Mutating a minibinder against an archaeal Roadblock/LAMTOR2 domain-containing protein

The target was a Roadblock/LAMTOR2 domain-containing protein from Archaea.

Target sequence: MIMSDPKQFDKILTEIIRQDKGIKRVILTDKTGLTIANVSKLAPFPVDTDSIGAIASAVFCASEEQGKNLQIGDLEIVTSEFSDGKIFASACGKGVLSVVSGAEVNIGLIRLVMKKQGKELADELDKFLAVETSTPAKSKELDEEGLKQALEELEKV

Starting binder sequence: MLTKDQIKIILFQYKRQFEDEKMSRKEAKKVLKEALKSYRKQGMLSEETEELFLKLAKEILKSMQ

This is the structural model for those sequences.
């Protein structure tokens, strides 16, 4: 099995963040909030890149459920407008694409970029997640001997 | 329980970390072994997802150095 190059996701996110000076941060997560990639123009503060994506995913998924309960169709984009910025979240294949921007960003441009470049990102994520893995033999339980064997397999590499 | 998709993403993030930190294969082995122990202890792995974890972990280690 061939694991995808981490830089391919970063390349696409970089294309997004460069579309407008108002785009400050771009994050790709899965739907449980696990960060896949992120790019930022903001000064590095090490806290909460994972938290930003996880919260945005939770908001997106809750909004998705609300749309289903109200029978108003599929969620396209969640936009949260703050006094000093905006957060946009949209579906991205099996993941969530989040964009953090300044307050004066052109919303129409952001929506267009997320649809267009988001499709490219979704296609790459689909390829990554679709990588087939044959699982050969199976045992019915995990035990201490199985753990020792697994650890030895890693050590021998 | 972790899904296969989550295992793929987790190992992808380990690969990124090892590359970004220019980690040696020996150091990476230690990290991956501790991760396996931790996931097992927390009951987060099935036989199938553990086998996938091992397969991907070995691929990452073979690609290093």
């Amino acid at each position: 099995m061939i694991m995808s190059d981490p830089k391919q996701f970063d390349k696409i996110l970089t294309e997004i963040i460069r579309q407008d000076k108002g785009i400050k941060r771009v994050i790709l997560t899965d739907k449980t909030g696990l960060t896949i990639a992120n790019v930022s123009k903001l000064a590095p503060f090490p806290v909460d890149t994972d938290s930003i994506g996880a919260i945005a995913s939770a908001v997106f998924c809750a909004s998705e459920e609300q749309g289903k309960n109200l029978q108003i169709g599929d969620l396209e984009i969640v936009t949260s407008e703050f006094s000093d910025g905006k957060i946009f979240a949209s579906a991205c294949g099996k993941g969530v694409l989040s964009v953090v921007s300044g307050a004066e960003v052109n919303i129409g441009l952001i929506r267009l970029v997320m649809k267009k470049q988001g499709k490219e990102l979704a296609d790459e994520l689909d390829k990554f997640l679709a990588v087939e893995t044959s699982t050969p033999a199976k045992s019915k339980e995990l035990d201490e001997e199985g753990l020792k064997q697994a650890l030895e397999e890693l050590e021998k590499v | 329980m972790l899904t296969k998709d989550q295992i793929k993403i987790i190992l992808f993030q380990y690969k990124r970390q090892f590359e970004d930190e220019k980690m040696s294969r020996k150091e990476a082995k230690k990290v991956l072994k501790e991760a396996l122990k931790s996931y097992r202890k927390q009951g987060m792995l099935s036989e199938e997802t553990e086998e996938l974890f091992l397969k991907l972990a070995k691929e990452i280690l073979k690609s290093m150095q």

All structures and binding outcomes described here were computed predictions, not measurements.

1. The first mutant changed binder lysine 8 to threonine and lysine 58 to alanine. Lys8 had hydrogen-bonded to the backbone of target Leu129 and Val131, and Lys58 had formed a salt bridge with target Glu153. The mutations likely disfavored complex formation, so the starting design remained the running best. The binder shifted and those polar links disappeared, probably because the short, uncharged replacements could not reproduce them.

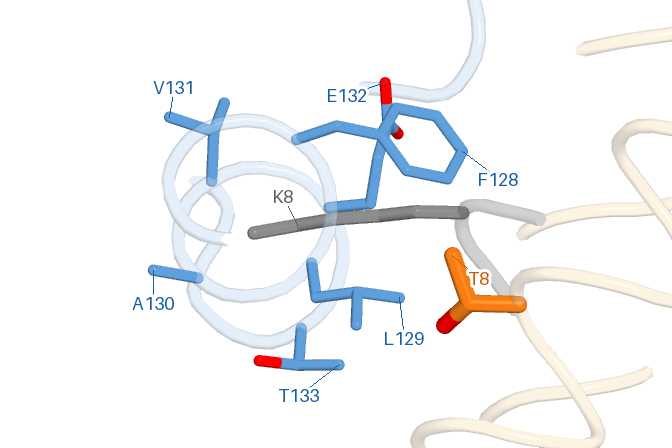
Binder lysine 8 (gray) to threonine (orange), with target Phe128, Leu129, Val131 and Glu132 in blue. Only one of the repeated predictions is pictured each time, with dashes for its possible hydrogen bonds; the text follows the consensus of the predictions, so the two can differ.

2. This mutant changed isoleucine 10 to glutamine, arginine 16 to tyrosine, glutamate 19 to arginine and glutamate 47 to glutamine. Binder Arg16 had paired with target Asp10 and hydrogen-bonded to the target's Ile36 backbone. With these mutations, predicted association seemed to deteriorate. Tyr16 hydrogen-bonded to target Asp10 and Arg19 took over the salt bridge, but this perhaps did not repay the loss of Arg16's reach to the target's strand.

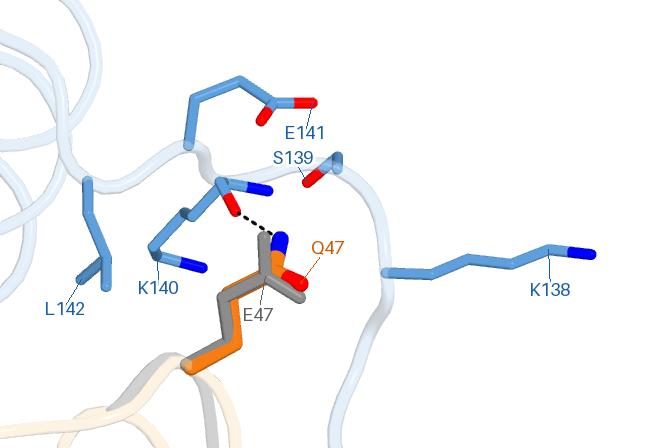
Glutamate 47 to glutamine, beside target Ser139, Lys140 and Leu142.

3. Next came arginine 40 to methionine and glutamate 59 to leucine. The old residues had hydrogen-bonded to the target backbone at Asp143 and Met1, respectively. The mutations were expected to lower affinity. Met40 lay against target Leu147 and Ala150, and Leu59 against target Met1, suggesting that nonpolar contact did not make up for the missing hydrogen bonds.

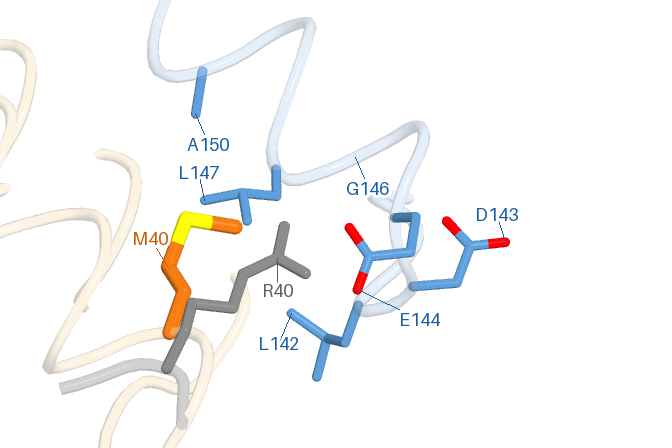
Arginine 40 to methionine, near target Asp143, Leu147 and Ala150.

4. Arginine 40 to leucine was paired with lysine 62 to isoleucine. Arg40 had rested on target Leu142 and Leu147, while Lys62 had grazed target Val157. Once these were introduced, the modelled interaction weakened. No reliable bound structure emerged, but both replacements of Arg40 hinted that the site suited a long side chain with a hydrogen-bonding tip.

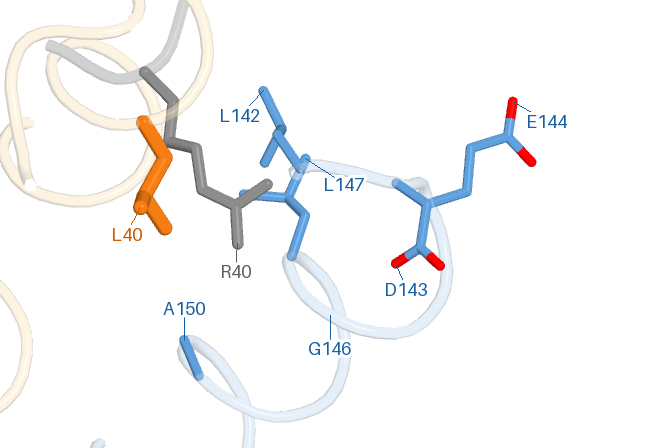
Arginine 40 to leucine, near target Leu142, Asp143 and Leu147.

5. The binder received lysine 15 to methionine and leucine 54 to valine. Lys15 had touched target Met3, and Leu54 target Ala150 and Leu154. The predicted outcome for binding was an improvement, and this mutant became the running best. Met15 settled on target Pro6, and Val54 on target Glu153. An uncharged side chain may have suited the nonpolar proline ring, though neither mutation was tested alone.

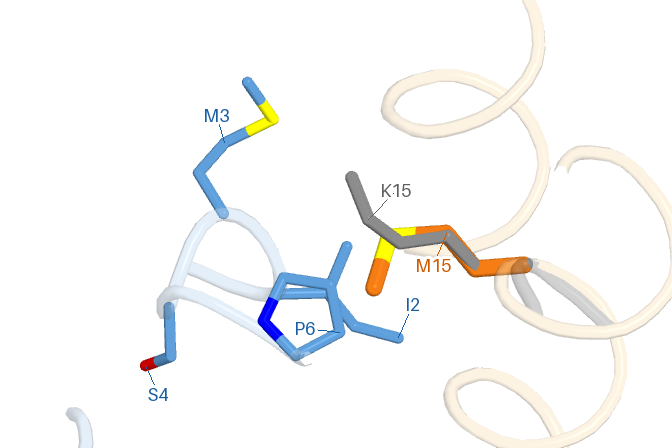
Lysine 15 to methionine, beside target Met3 and Pro6.

6. This mutant combined aspartate 5 to glycine, lysine 33 to tyrosine, leucine 36 to isoleucine and alanine 57 to leucine. Binder Asp5 and Lys33 had formed salt bridges with target Lys94 and Glu155, and Leu36 had contacted target Leu147. The set likely disfavored complex formation strongly. The binder could not be placed reliably. Removing both charges, or putting flexible glycine into a helix, might have contributed.

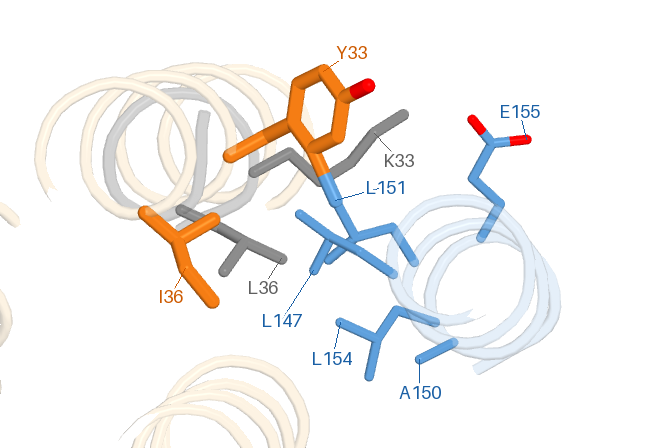
Lysine 33 to tyrosine and leucine 36 to isoleucine, near target Leu147, Leu151 and Glu155.

7. Glutamate 47 to lysine came with glutamate 51 to aspartate. Glu47 had touched target Ser139 and Lys140, and Glu51 had brushed target Thr135. With these mutations, predicted association seemed to improve, and both were carried forward. Lys47 leaned on target Ser139 and Asp51 on target Thr135, but a backbone hydrogen bond to target Lys140 vanished. The contacts did not explain the gain.

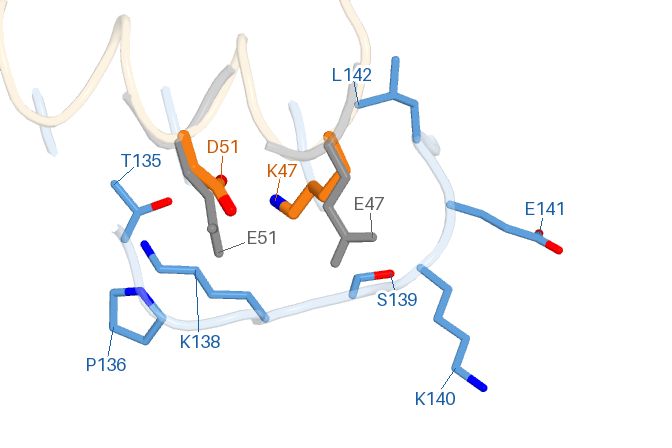
Glutamate 47 to lysine and glutamate 51 to aspartate, beside target Thr135, Ser139 and Lys140.

8. The next mutations were leucine 11 to valine, leucine 32 to isoleucine, serine 46 to asparagine and lysine 47 to alanine. Lys47 had rested on target Ser139, while the others had made only glancing contacts. The set was expected to raise affinity and gave the new running best. Ile32 engaged target Leu154, Ala47 met target Lys140, and binder Arg16 regained its bond to the target's Ile36 backbone. A closer fit against the target's leucine-rich helix was one plausible contribution.

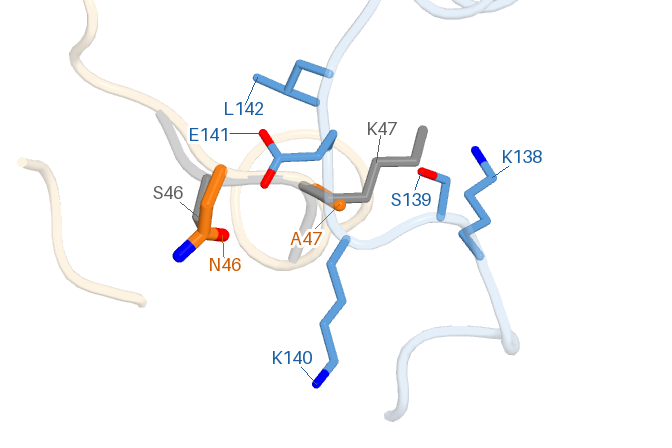
Lysine 47 to alanine and serine 46 to asparagine, near target Ser139, Lys140 and Leu142.

9. Arginine 25 to histidine accompanied lysine 55 to glutamate. Arg25 had hydrogen-bonded to the backbone of target Val157, and Lys55 had skimmed target Thr133. Once these were introduced, the modelled interaction persisted essentially unaltered, and the running best stayed. His25 kept the bond and Glu55 remained peripheral, which probably explained the indifference.

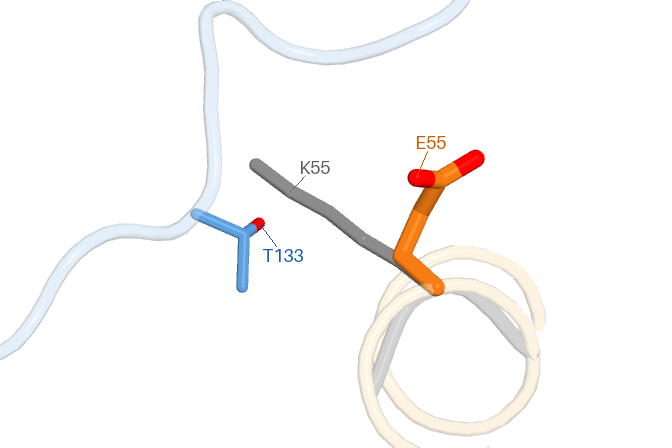
Lysine 55 to glutamate, beside target Thr133.

10. The binder received lysine 33 to phenylalanine, aspartate 51 to glycine, lysine 55 to arginine and lysine 58 to glutamate. Lys33 and Lys58 had paired with target Glu155 and Glu153. The predicted outcome for binding was a decline. Phe33 scarcely reached target Leu151, and Glu58 put a negative charge beside target Glu153. Lost attraction and added repulsion were likely reasons.

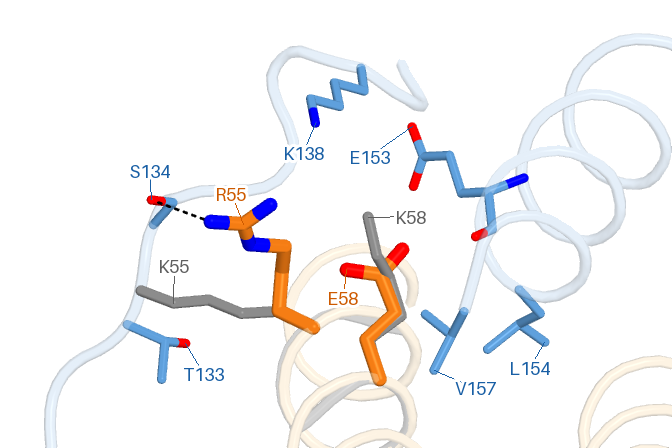
Lysine 58 to glutamate and lysine 55 to arginine, near target Thr133, Glu153 and Val157.

11. This mutant changed leucine 36 to phenylalanine and leucine 56 to phenylalanine. Leu36 had sat against target Leu147 and Leu151, whereas Leu56 had no consistent partner. The pair likely disfavored complex formation. Phe56 reached target Ile2 and Met3, but Phe36 traded target Leu151 for Ala150, and binder Ile32 lost target Leu154. The ring at position 36 may have disturbed the fit between helices.

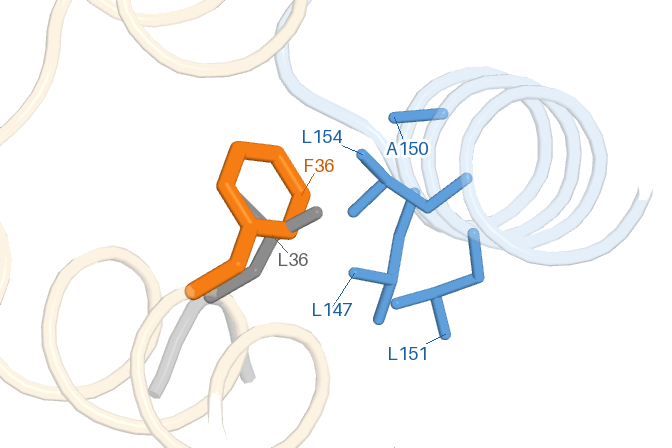
Leucine 36 to phenylalanine, among target Leu147, Ala150, Leu151 and Leu154.

12. Next came aspartate 5 to glutamate, isoleucine 9 to asparagine, alanine 47 to tyrosine and leucine 52 to phenylalanine. Binder Ile9 had nestled among target Asp30, Leu34, Ile36 and Leu129, and Leu52 had touched target Thr133. With these mutations, predicted association seemed to deteriorate sharply. No dependable complex emerged. Polar asparagine in a largely hydrophobic site was a plausible but unisolated cause.

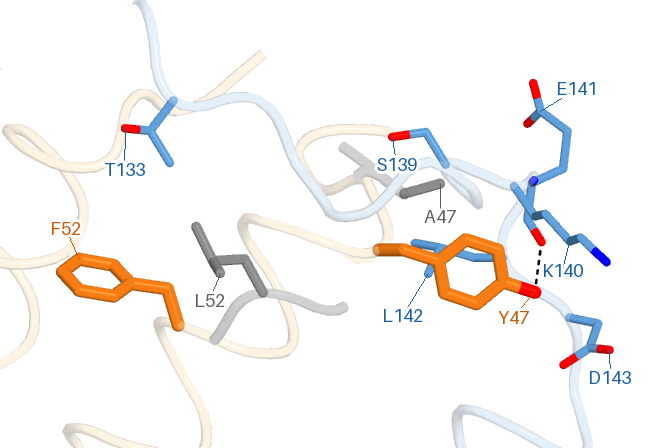
Alanine 47 to tyrosine and leucine 52 to phenylalanine, near target Thr133 and Lys140.

13. This mutant carried aspartate 5 to glutamate, leucine 36 to phenylalanine, arginine 40 to lysine and valine 54 to leucine. Leu36 and Arg40 had shared target Leu147, and Val54 had touched target Leu154. The set was expected to lower affinity. Glu5 retained the salt bridge to target Lys94, and Lys40 bonded to the target backbone at Leu142 instead of Asp143. Phe36 again coincided with binder Ile32 leaving target Leu154, supporting the inference of a poor fit.

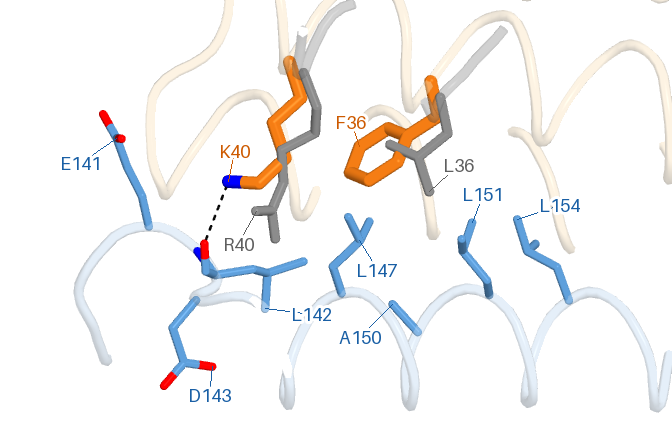
Arginine 40 to lysine and leucine 36 to phenylalanine, near target Leu142, Asp143 and Leu147.

14. Arginine 25 to methionine was paired with glutamate 50 to glutamine. Arg25 had bonded to target Val157, and Glu50 had lain on target Leu142. Once these were introduced, the modelled interaction remained much the same, and neither was kept. Gln50 preserved its contact while Met25 had none that lasted, suggesting that Arg25's hydrogen bond was dispensable.

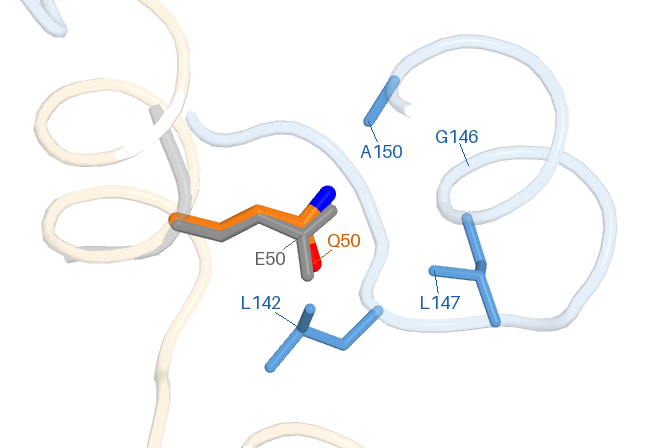
Glutamate 50 to glutamine, beside target Leu142 and Leu147.

15. The binder received isoleucine 9 to tryptophan, phenylalanine 12 to aspartate, glutamate 19 to lysine and alanine 57 to leucine. Ile9 and Phe12 had shared target Ile36, with Phe12 also covering target Pro6, Phe9 and Phe128. The predicted outcome for binding was a steep decline. No trustworthy arrangement was found. Crowding at position 9 and a charge in the hydrophobic site at 12 were both credible causes.

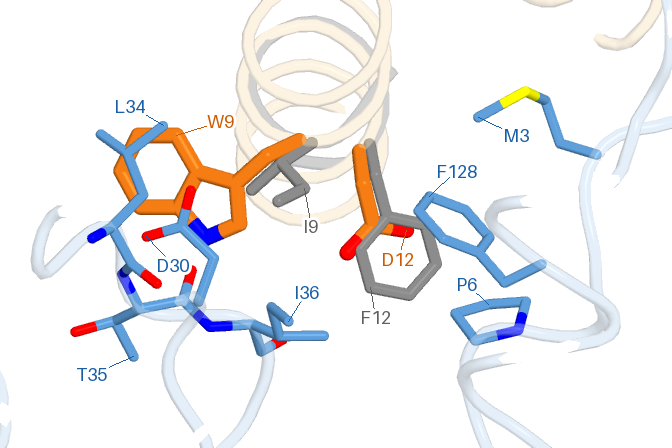
Isoleucine 9 to tryptophan and phenylalanine 12 to aspartate, laid onto the earlier design's pose near target Leu34, Ile36 and Phe128.

16. The next mutant combined aspartate 5 to glutamate, phenylalanine 12 to tyrosine, isoleucine 32 to leucine and alanine 47 to glutamate. Phe12 had occupied the site around target Phe9, and Ile32 had touched target Leu154. The set likely left complex formation about unchanged and was not adopted. Tyr12 kept the ring contacts and hydrogen-bonded to the backbone of target Pro6 and Gln8, while Leu32 loosened its contact. Gains and losses may have cancelled.

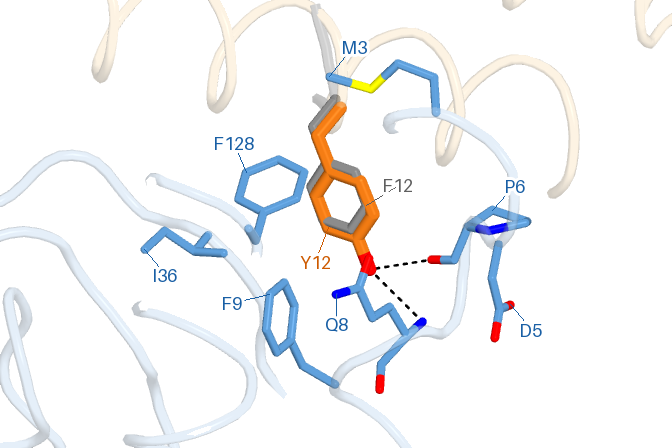
Phenylalanine 12 to tyrosine, among target Pro6, Gln8, Phe9 and Phe128.

17. This mutant changed methionine 15 to tyrosine, lysine 37 to isoleucine, glutamate 50 to glutamine and lysine 55 to glutamate. Met15 had touched target Met3 and Pro6, and Lys37 target Leu151. With these mutations, predicted association seemed to improve, giving a new running best. Tyr15 spread over target Met3, Asp5 and Pro6, Ile37 stayed on target Leu151, and Glu55 met target Thr133. Since Gln50 and Glu55 had appeared in neutral mutants, the broader ring at 15 or the nonpolar residue at 37 seemed likelier contributors.

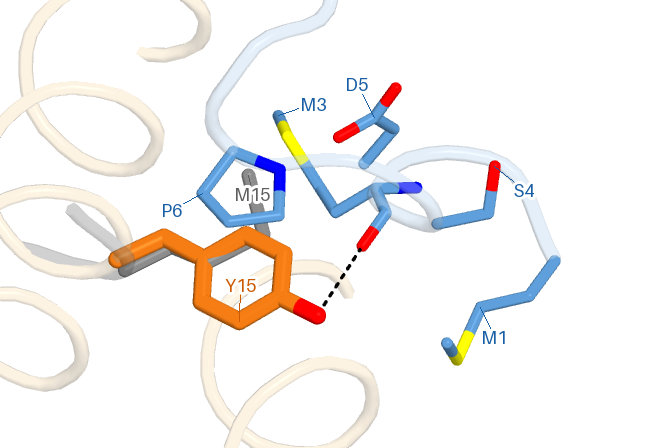
Methionine 15 to tyrosine, beside target Met3, Asp5 and Pro6.

18. Next came glutamine 6 to histidine, lysine 8 to glycine, valine 54 to tyrosine and lysine 62 to isoleucine. Gln6 had hydrogen-bonded to target Thr32, and Lys8 to target Leu129 and Val131, while Val54 had abutted target Glu153 and Leu154. The set was expected to lower affinity greatly. The complex was too uncertain to read, but lost hydrogen bonds, a helix loosened by glycine or crowding at 54 could have contributed.

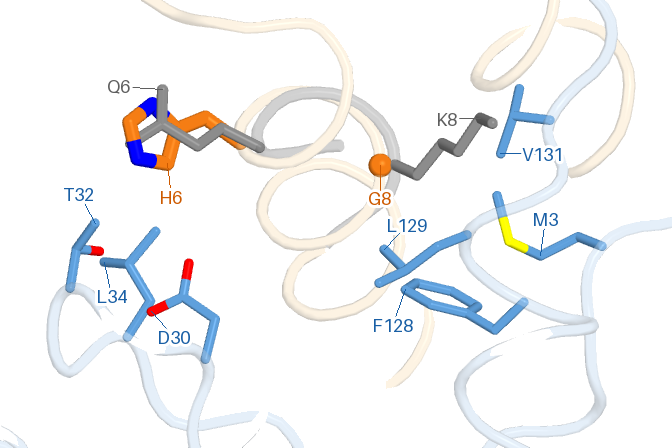
Lysine 8 to glycine and glutamine 6 to histidine, near target Thr32, Leu129 and Val131.

19. This mutant carried arginine 25 to histidine, isoleucine 32 to phenylalanine, glutamate 55 to lysine and lysine 62 to arginine. Arg25 and Lys62 had contacted target Val157, Ile32 target Leu154, and Glu55 target Thr133. Once these were introduced, the modelled interaction persisted at about the same level, and the running best stayed. His25 kept the backbone bond while the other three contacts faded. Binder Lys29 reached target Leu154, perhaps compensating.

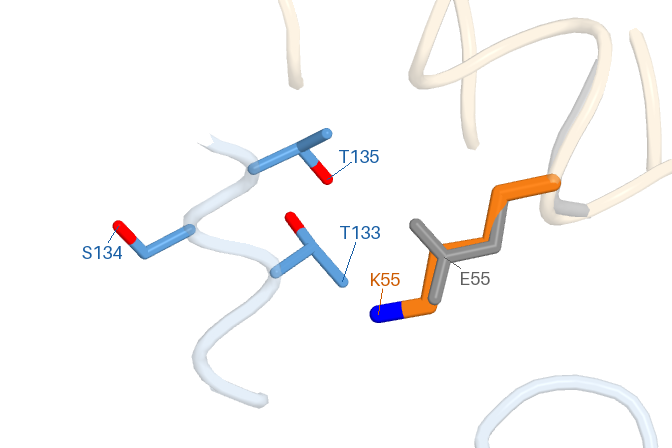
Glutamate 55 to lysine, beside target Thr133, Ser134 and Thr135.

The best design overall was mutant 17, which built on mutants 5, 7 and 8. It was predicted to bind far better than the start, with a confidently modelled interface.

Final binder sequence: MLTKDQIKIIVFQYYRQFEDEKMSRKEAKKVIKEALISYRKQGMLNAETQDLFVELAKEILKSMQ

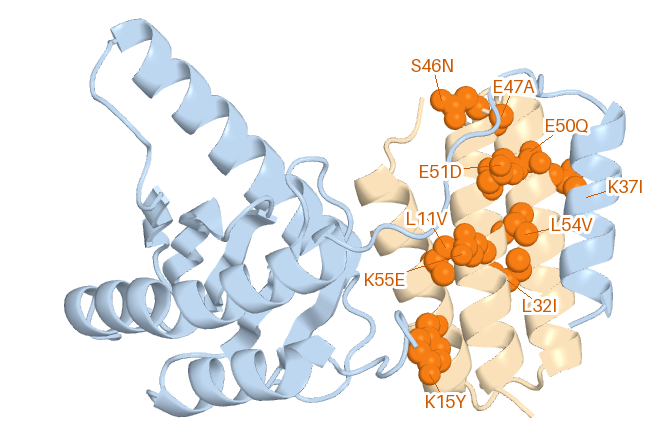
The final complex, with the target pale blue, the binder pale orange and side chains that differ from the start as orange spheres.

The predictions favored a hydrophobic anchor on the binder's first helix: Ile9 against target Leu34 and Ile36, phenylalanine or tyrosine at 12 against target Phe9 and Phe128, and methionine or tyrosine at 15 over target Pro6. Around it, binder Asp5 and Arg16 supplied salt bridges, and Gln6 and Lys8 hydrogen bonds.

Along the target's C-terminal helix, they favored aliphatic binder residues at 32, 36, 37 and 54, flanked by Lys33 and Lys58 facing target glutamates and by Arg40 reaching the target backbone. Binder positions 25, 47 and 55 accepted varied chemistry.

Because mutations always came in groups, the warnings remained inferences. The predictions argued against polar or oversized residues at binder position 9, a charge at 12, phenylalanine at 36, leucine at 57, glycine within the helices, and removing the positive side chains at 8, 16, 33, 40 or 58.